# Substitutions in a nanobody modelled against HU-alpha

The target is the DNA-binding protein HU-alpha from Pseudomonas: MNKKQLINDIAKRAEMTRVEAGFVLNEFLDAVASALIAGERISLVGFGQFTVNHVPKRQGRNPQTGKKITIAARNKPVFKPGKKLKEAVR

The starting nanobody, numbered sequentially along its chain: QVQLVESGGGLVQAGGSLRLSCAASGSTFSDYFMGWYRQAPGKQRDFLAVISTSDDTPYADSVKGRFTISRDNAKNTAYLQMNSLKVEDTAVYYCAAYTILDPSRKYWGQGTQVTVSS

Backbone model:
Amino acid sequence: MNKKQLINDIAKRAEMTRVEAGFVLNEFLDAVASALIAGERISLVGFGQFTVNHVPKRQGRNPQTGKKITIAARNKPVFKPGKKLKEAVR
Amino acid sequence: QVQLVESGGGLVQAGGSLRLSCAASGSTFSDYFMGWYRQAPGKQRDFLAVISTSDDTPYADSVKGRFTISRDNAKNTAYLQMNSLKVEDTAVYYCAAYTILDPSRKYWGQGTQVTVSS
């Protein structure tokens, strides 16, 4: 299922046009992204949590040269499903 | 919950303008998407415009360039400015409010009649 198909499904479920449903979906995605950029998290009761994991600096090797390199720390956006969602797909 | 009351409808000649208002009570207005819709006799309710909590505003193609949605969070009111009105715009106009997390559960106003005469 791609984004267009999801918008069509939302439009049917919410009894709205595809234009309105697409707008609502994009506003939701923008809200999640903005919160995560600001260091916040989004918890949706009965569904799950959007958050950021910090991946610390670590050592690795260049696979072409074999030289030691430092792999920089980074932030990783993640979704943590809640219990209800985990049970629904089991 | 939120209660909505539309006003500003009436009779107007083609080419004219009207401004509709949708006054909200009973909840935090700034948390809601506010939408305008219309229903002509014997037809389905049509989407016209919606304004998000961050003031982004999509429009239906049939009203782009003629209608403008806006909101005033201090007055708990949404507006629909309608310009260059046509006879085909004759309908009952409704406002609705919903949150981004539950867009299928809209709170509706009672509607206000707009009649455009030639």

All structures and effects here are computed, not measured by experiment.

## 1. p.Asp56Tyr + p.Leu101Tyr

How does this pair affect the nanobody's affinity for the target? Predicted affinity falls sharply, and the starting design remains the parent sequence.

In the parent, CDR2 Asp56 lies against target Phe23 and Glu27, close to the glutamate's like charge, while CDR3 Leu101 rests on target Phe28 and Leu44. The mutant cannot be placed reliably, so its contacts are unknown. Tyrosine removes the charge at 56, but either ring may be too bulky.

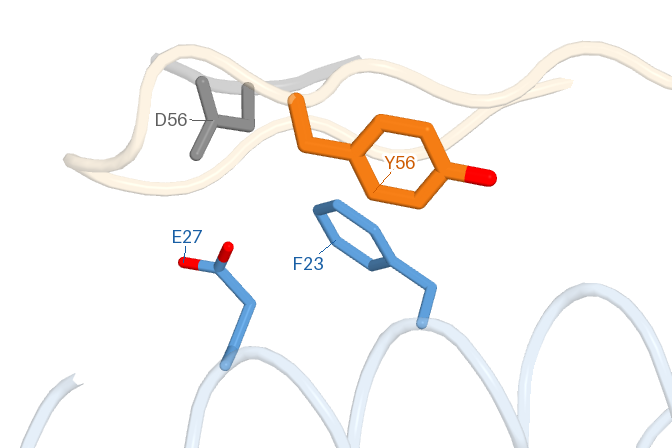
p.Asp56Tyr overlaid on the parent's pose near target Phe23 and Glu27, with the old side chain gray, the new one orange and target residues blue. Each close-up shows one of several predicted models, with close polar atoms joined by dashes; the text follows the consensus of the predictions, so the two can differ.

## 2. p.Asp55Ser + p.Asp56Asn + p.Ile100Leu + p.Lys106Arg

Do these substitutions make a better or a worse binder? A better one is predicted, and this mutant becomes the parent sequence.

Asn56 keeps aspartate's shape and packing but hydrogen-bonds to target Glu27, replacing a likely repulsion. In CDR3, Leu100 adds target Val24 to isoleucine's contacts with Glu27 and Phe28. Lys106 only grazes the target, whereas Arg106 forms a salt bridge with its Glu20 and hydrogen-bonds to the backbone of its Ala14 and Glu15, a job suited to the broad guanidinium group. Position 55 makes no lasting contact either way. The gain cannot be assigned to any one substitution.

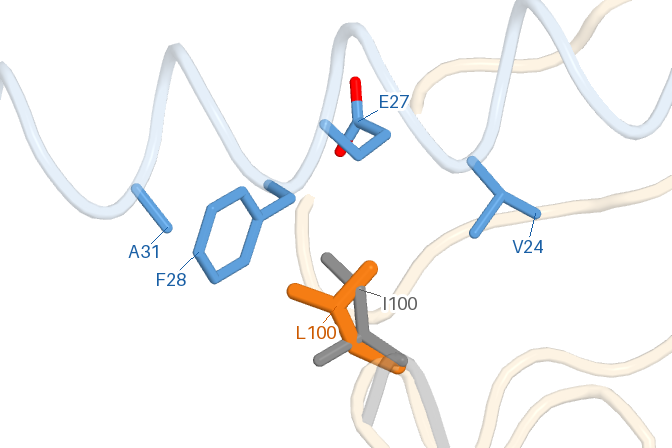
p.Ile100Leu beside target Val24, Glu27, Phe28 and Ala31.

## 3. p.Tyr98Phe + p.Leu101Ile

After these CDR3 substitutions, does the nanobody bind more or less avidly? Much less avidly, the modelling suggests, so the parent stays.

Tyr98 packs against target Met16 and Val24 and hydrogen-bonds to Glu20. Phenylalanine lacks the hydroxyl for that bond, while isoleucine moves the branch of the side chain that meets target Phe28 and Leu44. Either could explain why no dependable complex emerges.

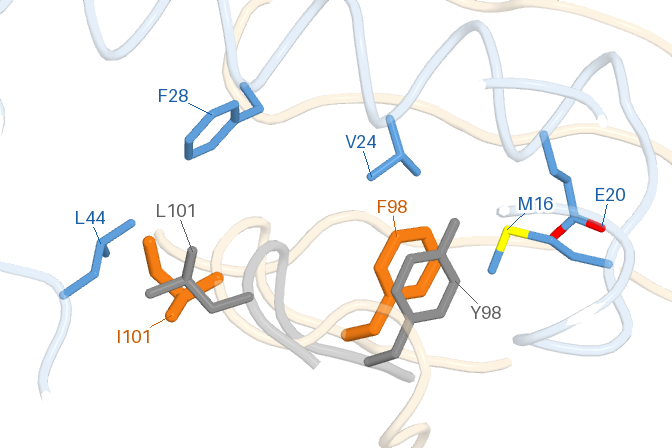
p.Tyr98Phe + p.Leu101Ile with target Met16, Glu20, Val24, Phe28 and Leu44.

## 4. p.Ser52Ile + p.Arg106Tyr

What is the expected effect on binding? It is expected to diminish greatly, and neither substitution is kept.

CDR2 Ser52 sits against target Phe23 and hydrogen-bonds to Glu27, which isoleucine's side chain cannot do. Tyr106 has no positive charge to offer target Glu20. Losing these polar partners may be what leaves the mutant's position uncertain.

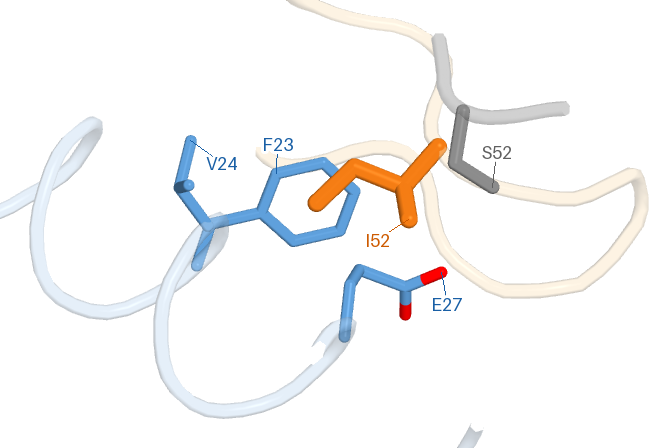
p.Ser52Ile overlaid on the parent's pose near target Phe23, Val24 and Glu27.

## 5. p.Phe33Ser + p.Val50Ala + p.Asn56Arg + p.Tyr98Phe

What happens to affinity? The computed affinity drops steeply, and the parent is retained.

CDR1 Phe33 covers target Phe23, Val24 and Glu27, and CDR2 Val50 also touches Phe23. Shrinking both probably strips packing from this helix, and Phe98 again forfeits the bond to target Glu20. Arg56 could in principle pair with target Glu27, as Asn56 does by hydrogen bonding, but there is no trustworthy model to show it.

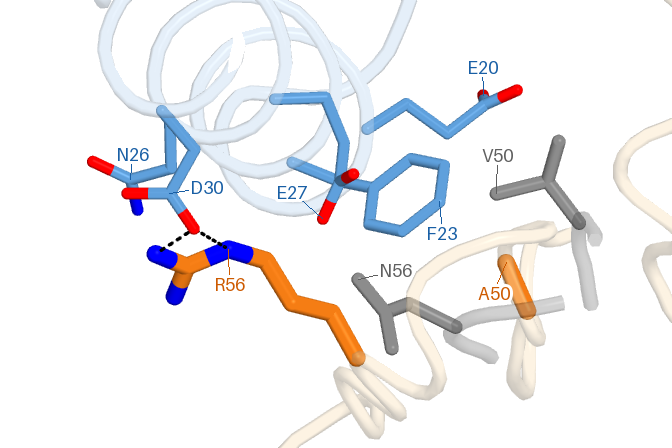
p.Asn56Arg + p.Val50Ala with target Glu20, Phe23, Asn26, Glu27 and Asp30.

## 6. p.Leu101Trp + p.Arg106Tyr

Is this mutant a better or a worse binder? It is predicted to be far worse and is set aside.

No convincing binding mode is found. Tryptophan may overfill leucine's place beside target Phe28 and Leu44, and tyrosine once more gives up arginine's salt bridge to target Glu20.

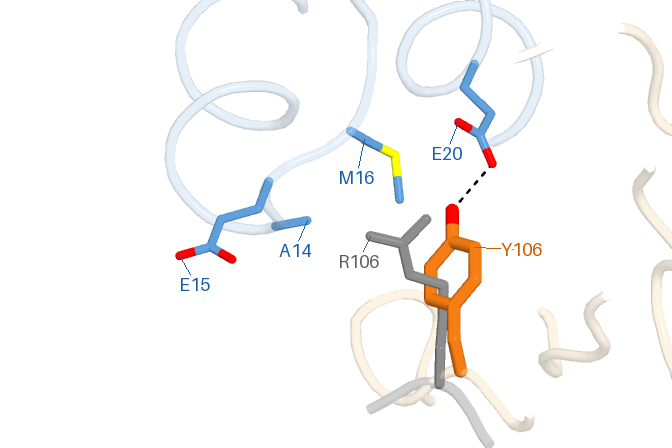
p.Arg106Tyr beside target Ala14, Glu15, Met16 and Glu20.

## 7. p.Ser104Thr + p.Arg106Thr

Does the nanobody now hold the target more or less tightly? Far less tightly, by prediction, so the parent stands.

CDR3 Ser104 lies against target Ala14, where threonine's extra methyl may be hard to fit. Thr106 is neutral and probably too short to span the target's Glu20 and nearby backbone as arginine does. The mutant has no well-defined placement to distinguish these explanations.

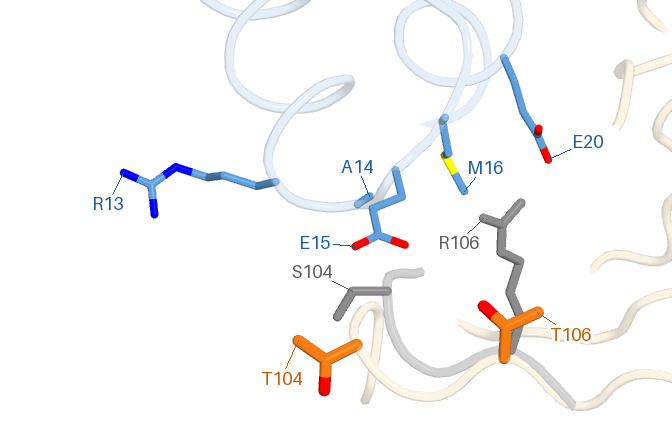
p.Arg106Thr + p.Ser104Thr overlaid on the parent's pose near target Arg13, Ala14, Glu15, Met16 and Glu20.

## 8. p.Thr28Ile + p.Ser54Arg

What should these substitutions do to binding? They are expected to have no clear effect, and the parent is unchanged.

CDR1 position 28 makes no stable contact with either side chain. In CDR2, Ser54 only brushes target Glu27, while Arg54 forms salt bridges with Glu27 and Asp30. The contacts do not explain the lack of gain, though the cost of desolvating and ordering arginine may offset the attraction.

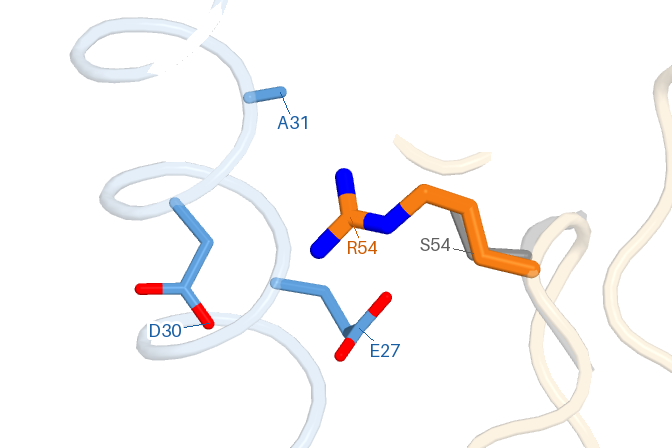
p.Ser54Arg beside target Glu27, Asp30 and Ala31.

## 9. p.Ser52Met + p.Asn56Tyr + p.Tyr98Trp + p.Leu100Tyr

How does affinity respond? Modelled affinity decreases greatly, and none of these is carried forward.

Every replacement is larger, and the complex is no longer predicted reliably. In the parent, Ser52 and Asn56 bond to target Glu27, Tyr98 bonds to Glu20, and Leu100 fits against Val24, Glu27 and Phe28. The added bulk plausibly disrupts both packing and hydrogen-bond geometry.

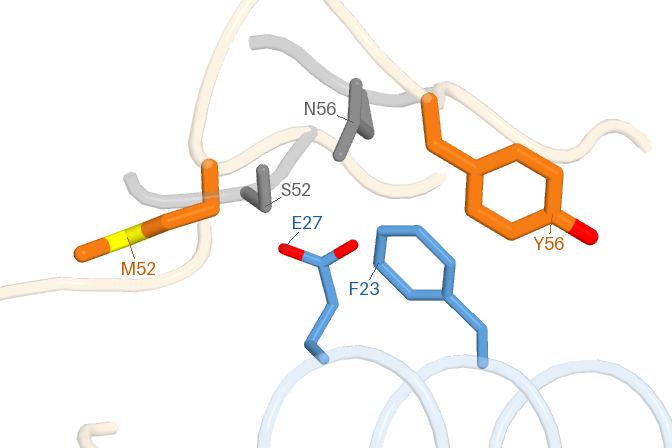
p.Asn56Tyr + p.Ser52Met overlaid on the parent's pose near target Phe23 and Glu27.

## 10. p.Phe33Asn + p.Leu100Gln + p.Leu101Tyr + p.Ser104Gly

Does this set yield a better or a worse binder? A much worse one, computationally, so the parent remains.

Asn33 and Gln100 put polar amides where hydrophobic side chains cover target Phe23, Val24 and Phe28. Tyr101 enlarges another partner of target Phe28, and Gly104 removes the side chain touching target Ala14. The mutant finds no settled orientation, perhaps through lost nonpolar packing.

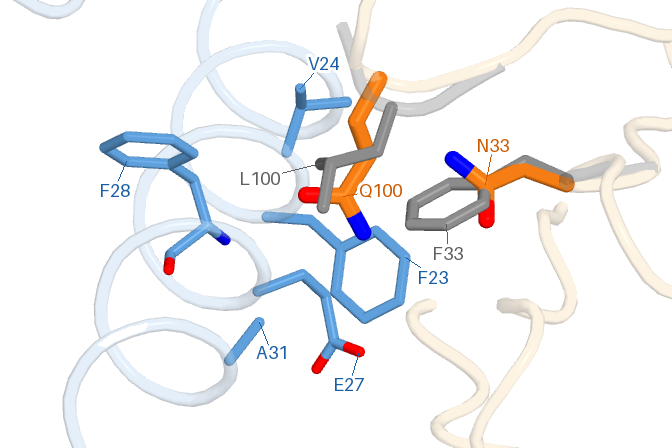
p.Leu100Gln + p.Phe33Asn overlaid on the parent's pose near target Phe23, Val24, Glu27, Phe28 and Ala31.

## 11. p.Ser104Val + p.Arg106Trp

Is binding more or less avid with this pair? Much less avid in the prediction, and the pair is dropped.

Valine, like threonine, brings a branched side chain to serine's spot by target Ala14. Tryptophan is large but cannot form arginine's salt bridge with target Glu20, which suggests that size alone is insufficient at 106. The model is too uncertain to show new contacts.

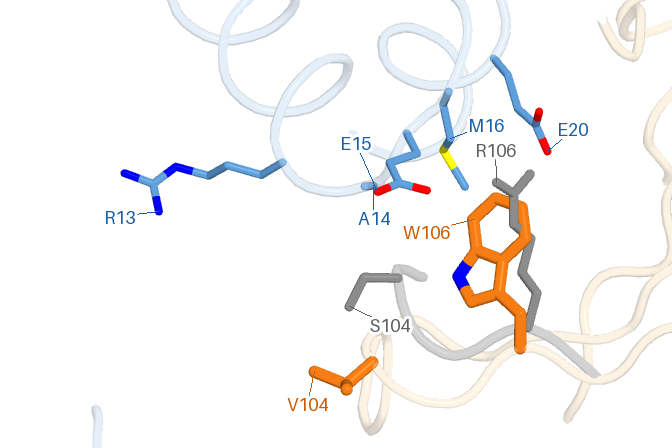
p.Arg106Trp + p.Ser104Val overlaid on the parent's pose near target Arg13, Ala14, Glu15, Met16 and Glu20.

## 12. p.Tyr98Asp + p.Pro103Leu

What effect on binding should we expect? A large loss is expected, leaving the parent in place.

Asp98 removes the ring lying on target Met16 and Val24 and puts a negative charge near Glu20. Pro103 also touches target Val24, and leucine may loosen the CDR3 backbone that proline restrains. No credible complex is obtained.

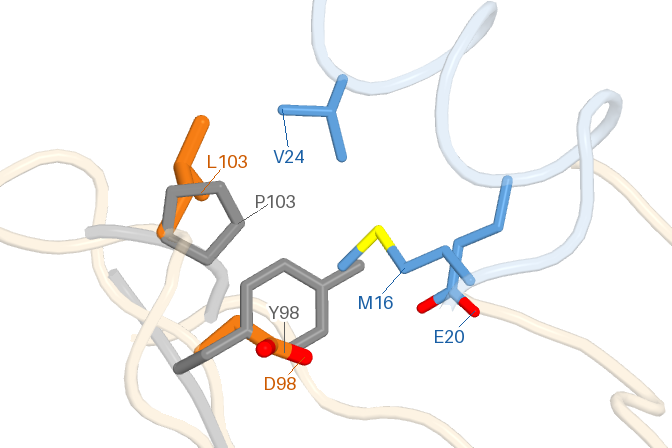
p.Tyr98Asp + p.Pro103Leu overlaid on the parent's pose near target Met16, Glu20 and Val24.

## 13. p.Phe33Arg + p.Val50Asp

Does affinity rise or fall? It is predicted to fall a long way, so the parent is kept.

Both substitutions place charges where the parent packs against target Phe23. Burying them would probably be costly, although the modelling gives no firm arrangement to inspect. As with the earlier serine, asparagine and alanine replacements, hydrophobic surface is lost here.

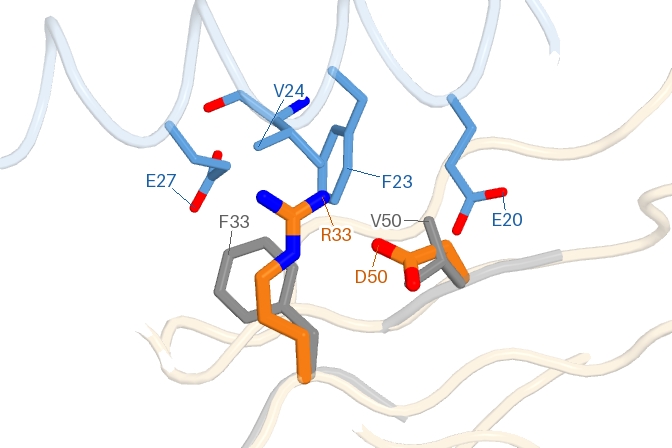
p.Phe33Arg + p.Val50Asp overlaid on the parent's pose near target Glu20, Phe23, Val24 and Glu27.

## 14. p.Thr57Gln + p.Leu101Pro

Is the result a better or a worse binder? A worse one is predicted, though the loss is more moderate, and the parent stays.

CDR2 position 57 only skims target Phe23 before and after. Pro101 gives up leucine's packing on target Phe28 and Leu44 and makes no lasting contact of its own. Arg106 also loses its salt bridge to target Glu20, possibly because proline reshapes CDR3.

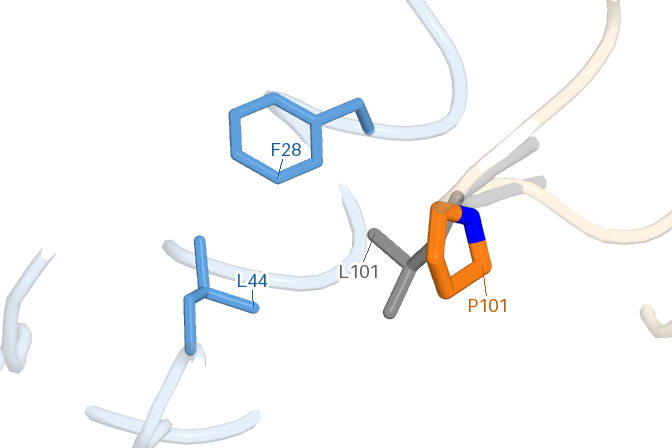
p.Leu101Pro with target Phe28 and Leu44.

## 15. p.Met34Val + p.Thr99Val

Does this mutant bind more or less avidly? More avidly, the calculation suggests, and it becomes the parent sequence.

Neither CDR1 position 34 nor CDR3 position 99 touches the target consistently, before or after. Elsewhere, Arg106 gains packing against target Met16. The valines may help position their neighbours, but direct contacts do not account for the improvement.

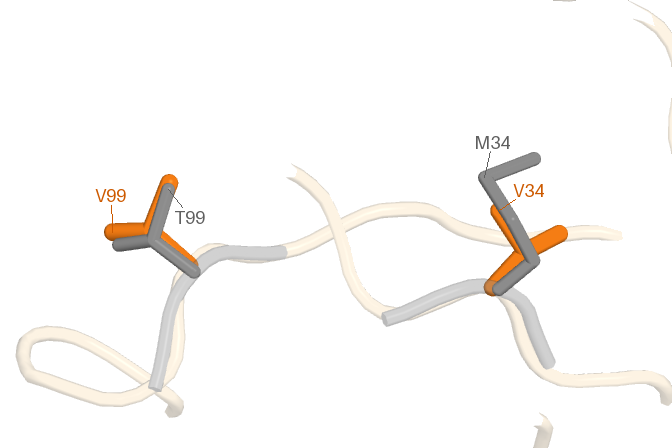
p.Met34Val + p.Thr99Val, with no target residue close enough to be drawn.

## 16. p.Val50Tyr + p.Arg106Leu

What is the likely effect on binding? Binding is expected to weaken severely, and the new parent is retained.

Tyrosine may be too large for valine's place against target Phe23. Leu106 could conceivably pack on target Met16, but its side chain can neither pair with Glu20 nor bond to the backbone of Ala14 and Glu15. The mutant cannot be positioned with confidence.

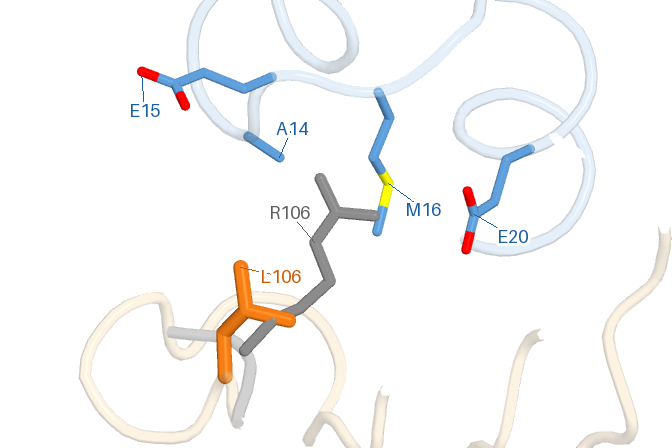
p.Arg106Leu overlaid on the parent's pose near target Ala14, Glu15, Met16 and Glu20.

## 17. p.Leu100Gln + p.Leu101Arg

How does affinity change? Computed affinity declines steeply, and both leucines stay.

In this parent, both lie on target Phe28, with Leu100 also reaching Val24 and Glu27. An amide and a charged group are probably poor partners for that largely nonpolar patch, and no reliable complex results.

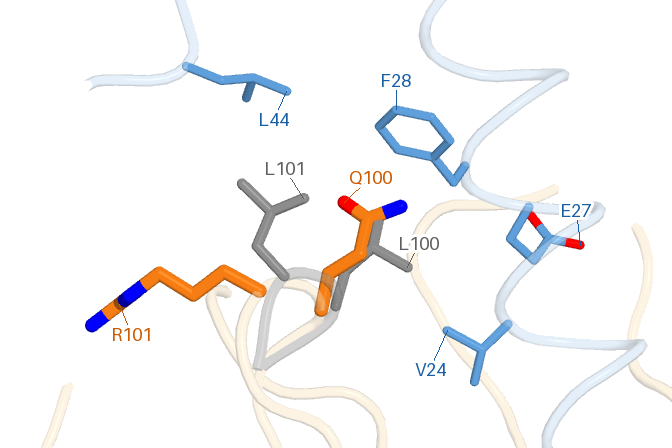
p.Leu100Gln + p.Leu101Arg with target Val24, Glu27, Phe28 and Leu44.

## 18. p.Pro58Asn + p.Ser104Ala

Do these make a better or a worse binder? A far better one is predicted, and the mutant becomes the parent sequence.

CDR2 Asn58 packs against target Phe23 as proline does, and Ala104 keeps serine's contact with target Ala14. Relative to the previous parent, Phe33 gains contact with target Val24 while Leu100 loses it with Glu27. These shifts hardly explain so large a gain. Alanine's methyl may suit target Ala14 better than a hydroxyl does, or removing proline may relax CDR2, but neither is tested alone.

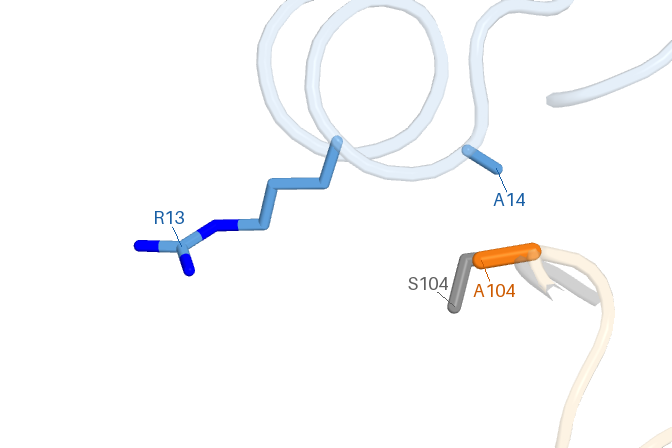
p.Ser104Ala beside target Arg13 and Ala14.

## 19. p.Ser52Thr + p.Tyr98Val + p.Leu101Val + p.Arg106Tyr

Is the target bound more or less avidly? Much less avidly, according to the prediction, so the parent is kept.

Thr52 retains a hydroxyl for target Glu27 but adds bulk near Phe23, and Val101 shortens the reach to target Phe28. Val98 and Tyr106 remove the parent's hydrogen bond and salt bridge to target Glu20 from those positions. Together, these changes plausibly explain the lack of a dependable model.

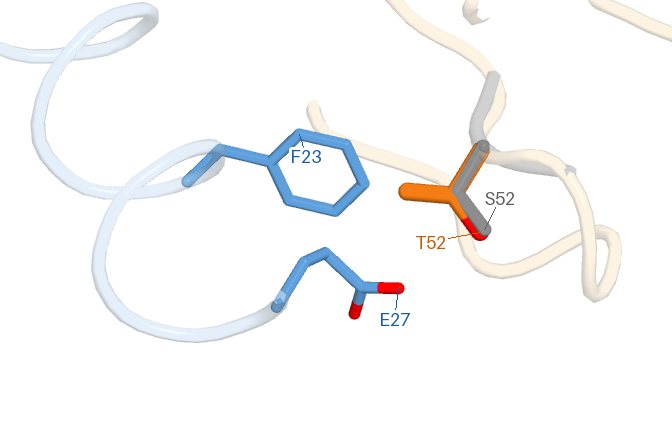
p.Ser52Thr overlaid on the parent's pose near target Phe23 and Glu27.

## The resulting design

The best design is mutant 18, which carries p.Met34Val + p.Asp55Ser + p.Asp56Asn + p.Pro58Asn + p.Thr99Val + p.Ile100Leu + p.Ser104Ala + p.Lys106Arg. It is predicted to bind far better than the starting nanobody, with a confidently modelled interface.

Its sequence is: QVQLVESGGGLVQAGGSLRLSCAASGSTFSDYFVGWYRQAPGKQRDFLAVISTSSNTNYADSVKGRFTISRDNAKNTAYLQMNSLKVEDTAVYYCAAYVLLDPARRYWGQGTQVTVSS

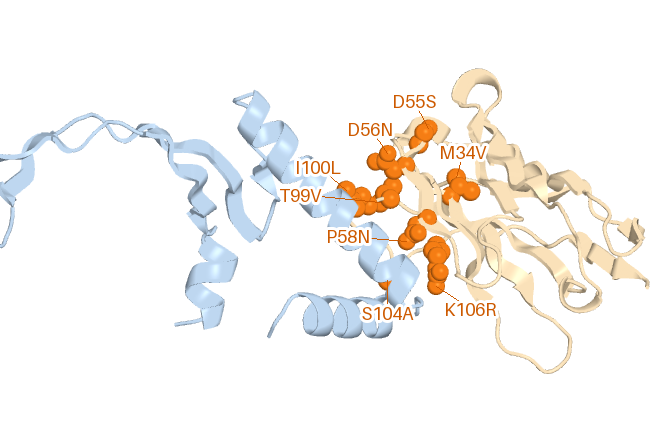
The whole final complex, with the target pale blue, the binder pale orange and side chains that differ from the start shown as orange spheres.

## What HU-alpha wants from a binder

The predictions favor hydrophobic cover for the target's helical Phe23, Val24 and Phe28. Binder Phe33 and Val50 meet Phe23, joined by Asn58, while Leu100 and Leu101 meet Phe28. At the other end of the site, binder Pro103 lies against target Ala14, Met16 and Val24, with a small Ala104 beside Ala14.

They also favor polar partners for the target's glutamates. Target Glu20 takes hydrogen bonds from binder Tyr98 and framework Tyr37, packing from framework Phe47, and a salt bridge from Arg106, which also bonds to the backbone of target Ala14 and Glu15. Target Glu27 is served by the compact, neutral donors Ser52 and Asn56. Extra positive charge at binder position 54 brings no clear predicted benefit, whereas the noncontacting pair Val34 and Val99 does help.

Since substitutions always come in groups, advice on any single position is an inference. With that caveat, the predictions favor avoiding negative charge beside the target's glutamates, polar or charged replacements at binder positions 33, 50, 100 and 101, extra bulk at 50, 52, 56, 100, 101 and 104, and the loss of Tyr98 or Arg106. Even the conservative replacements of Leu101 appear only in mutants predicted to bind much less well.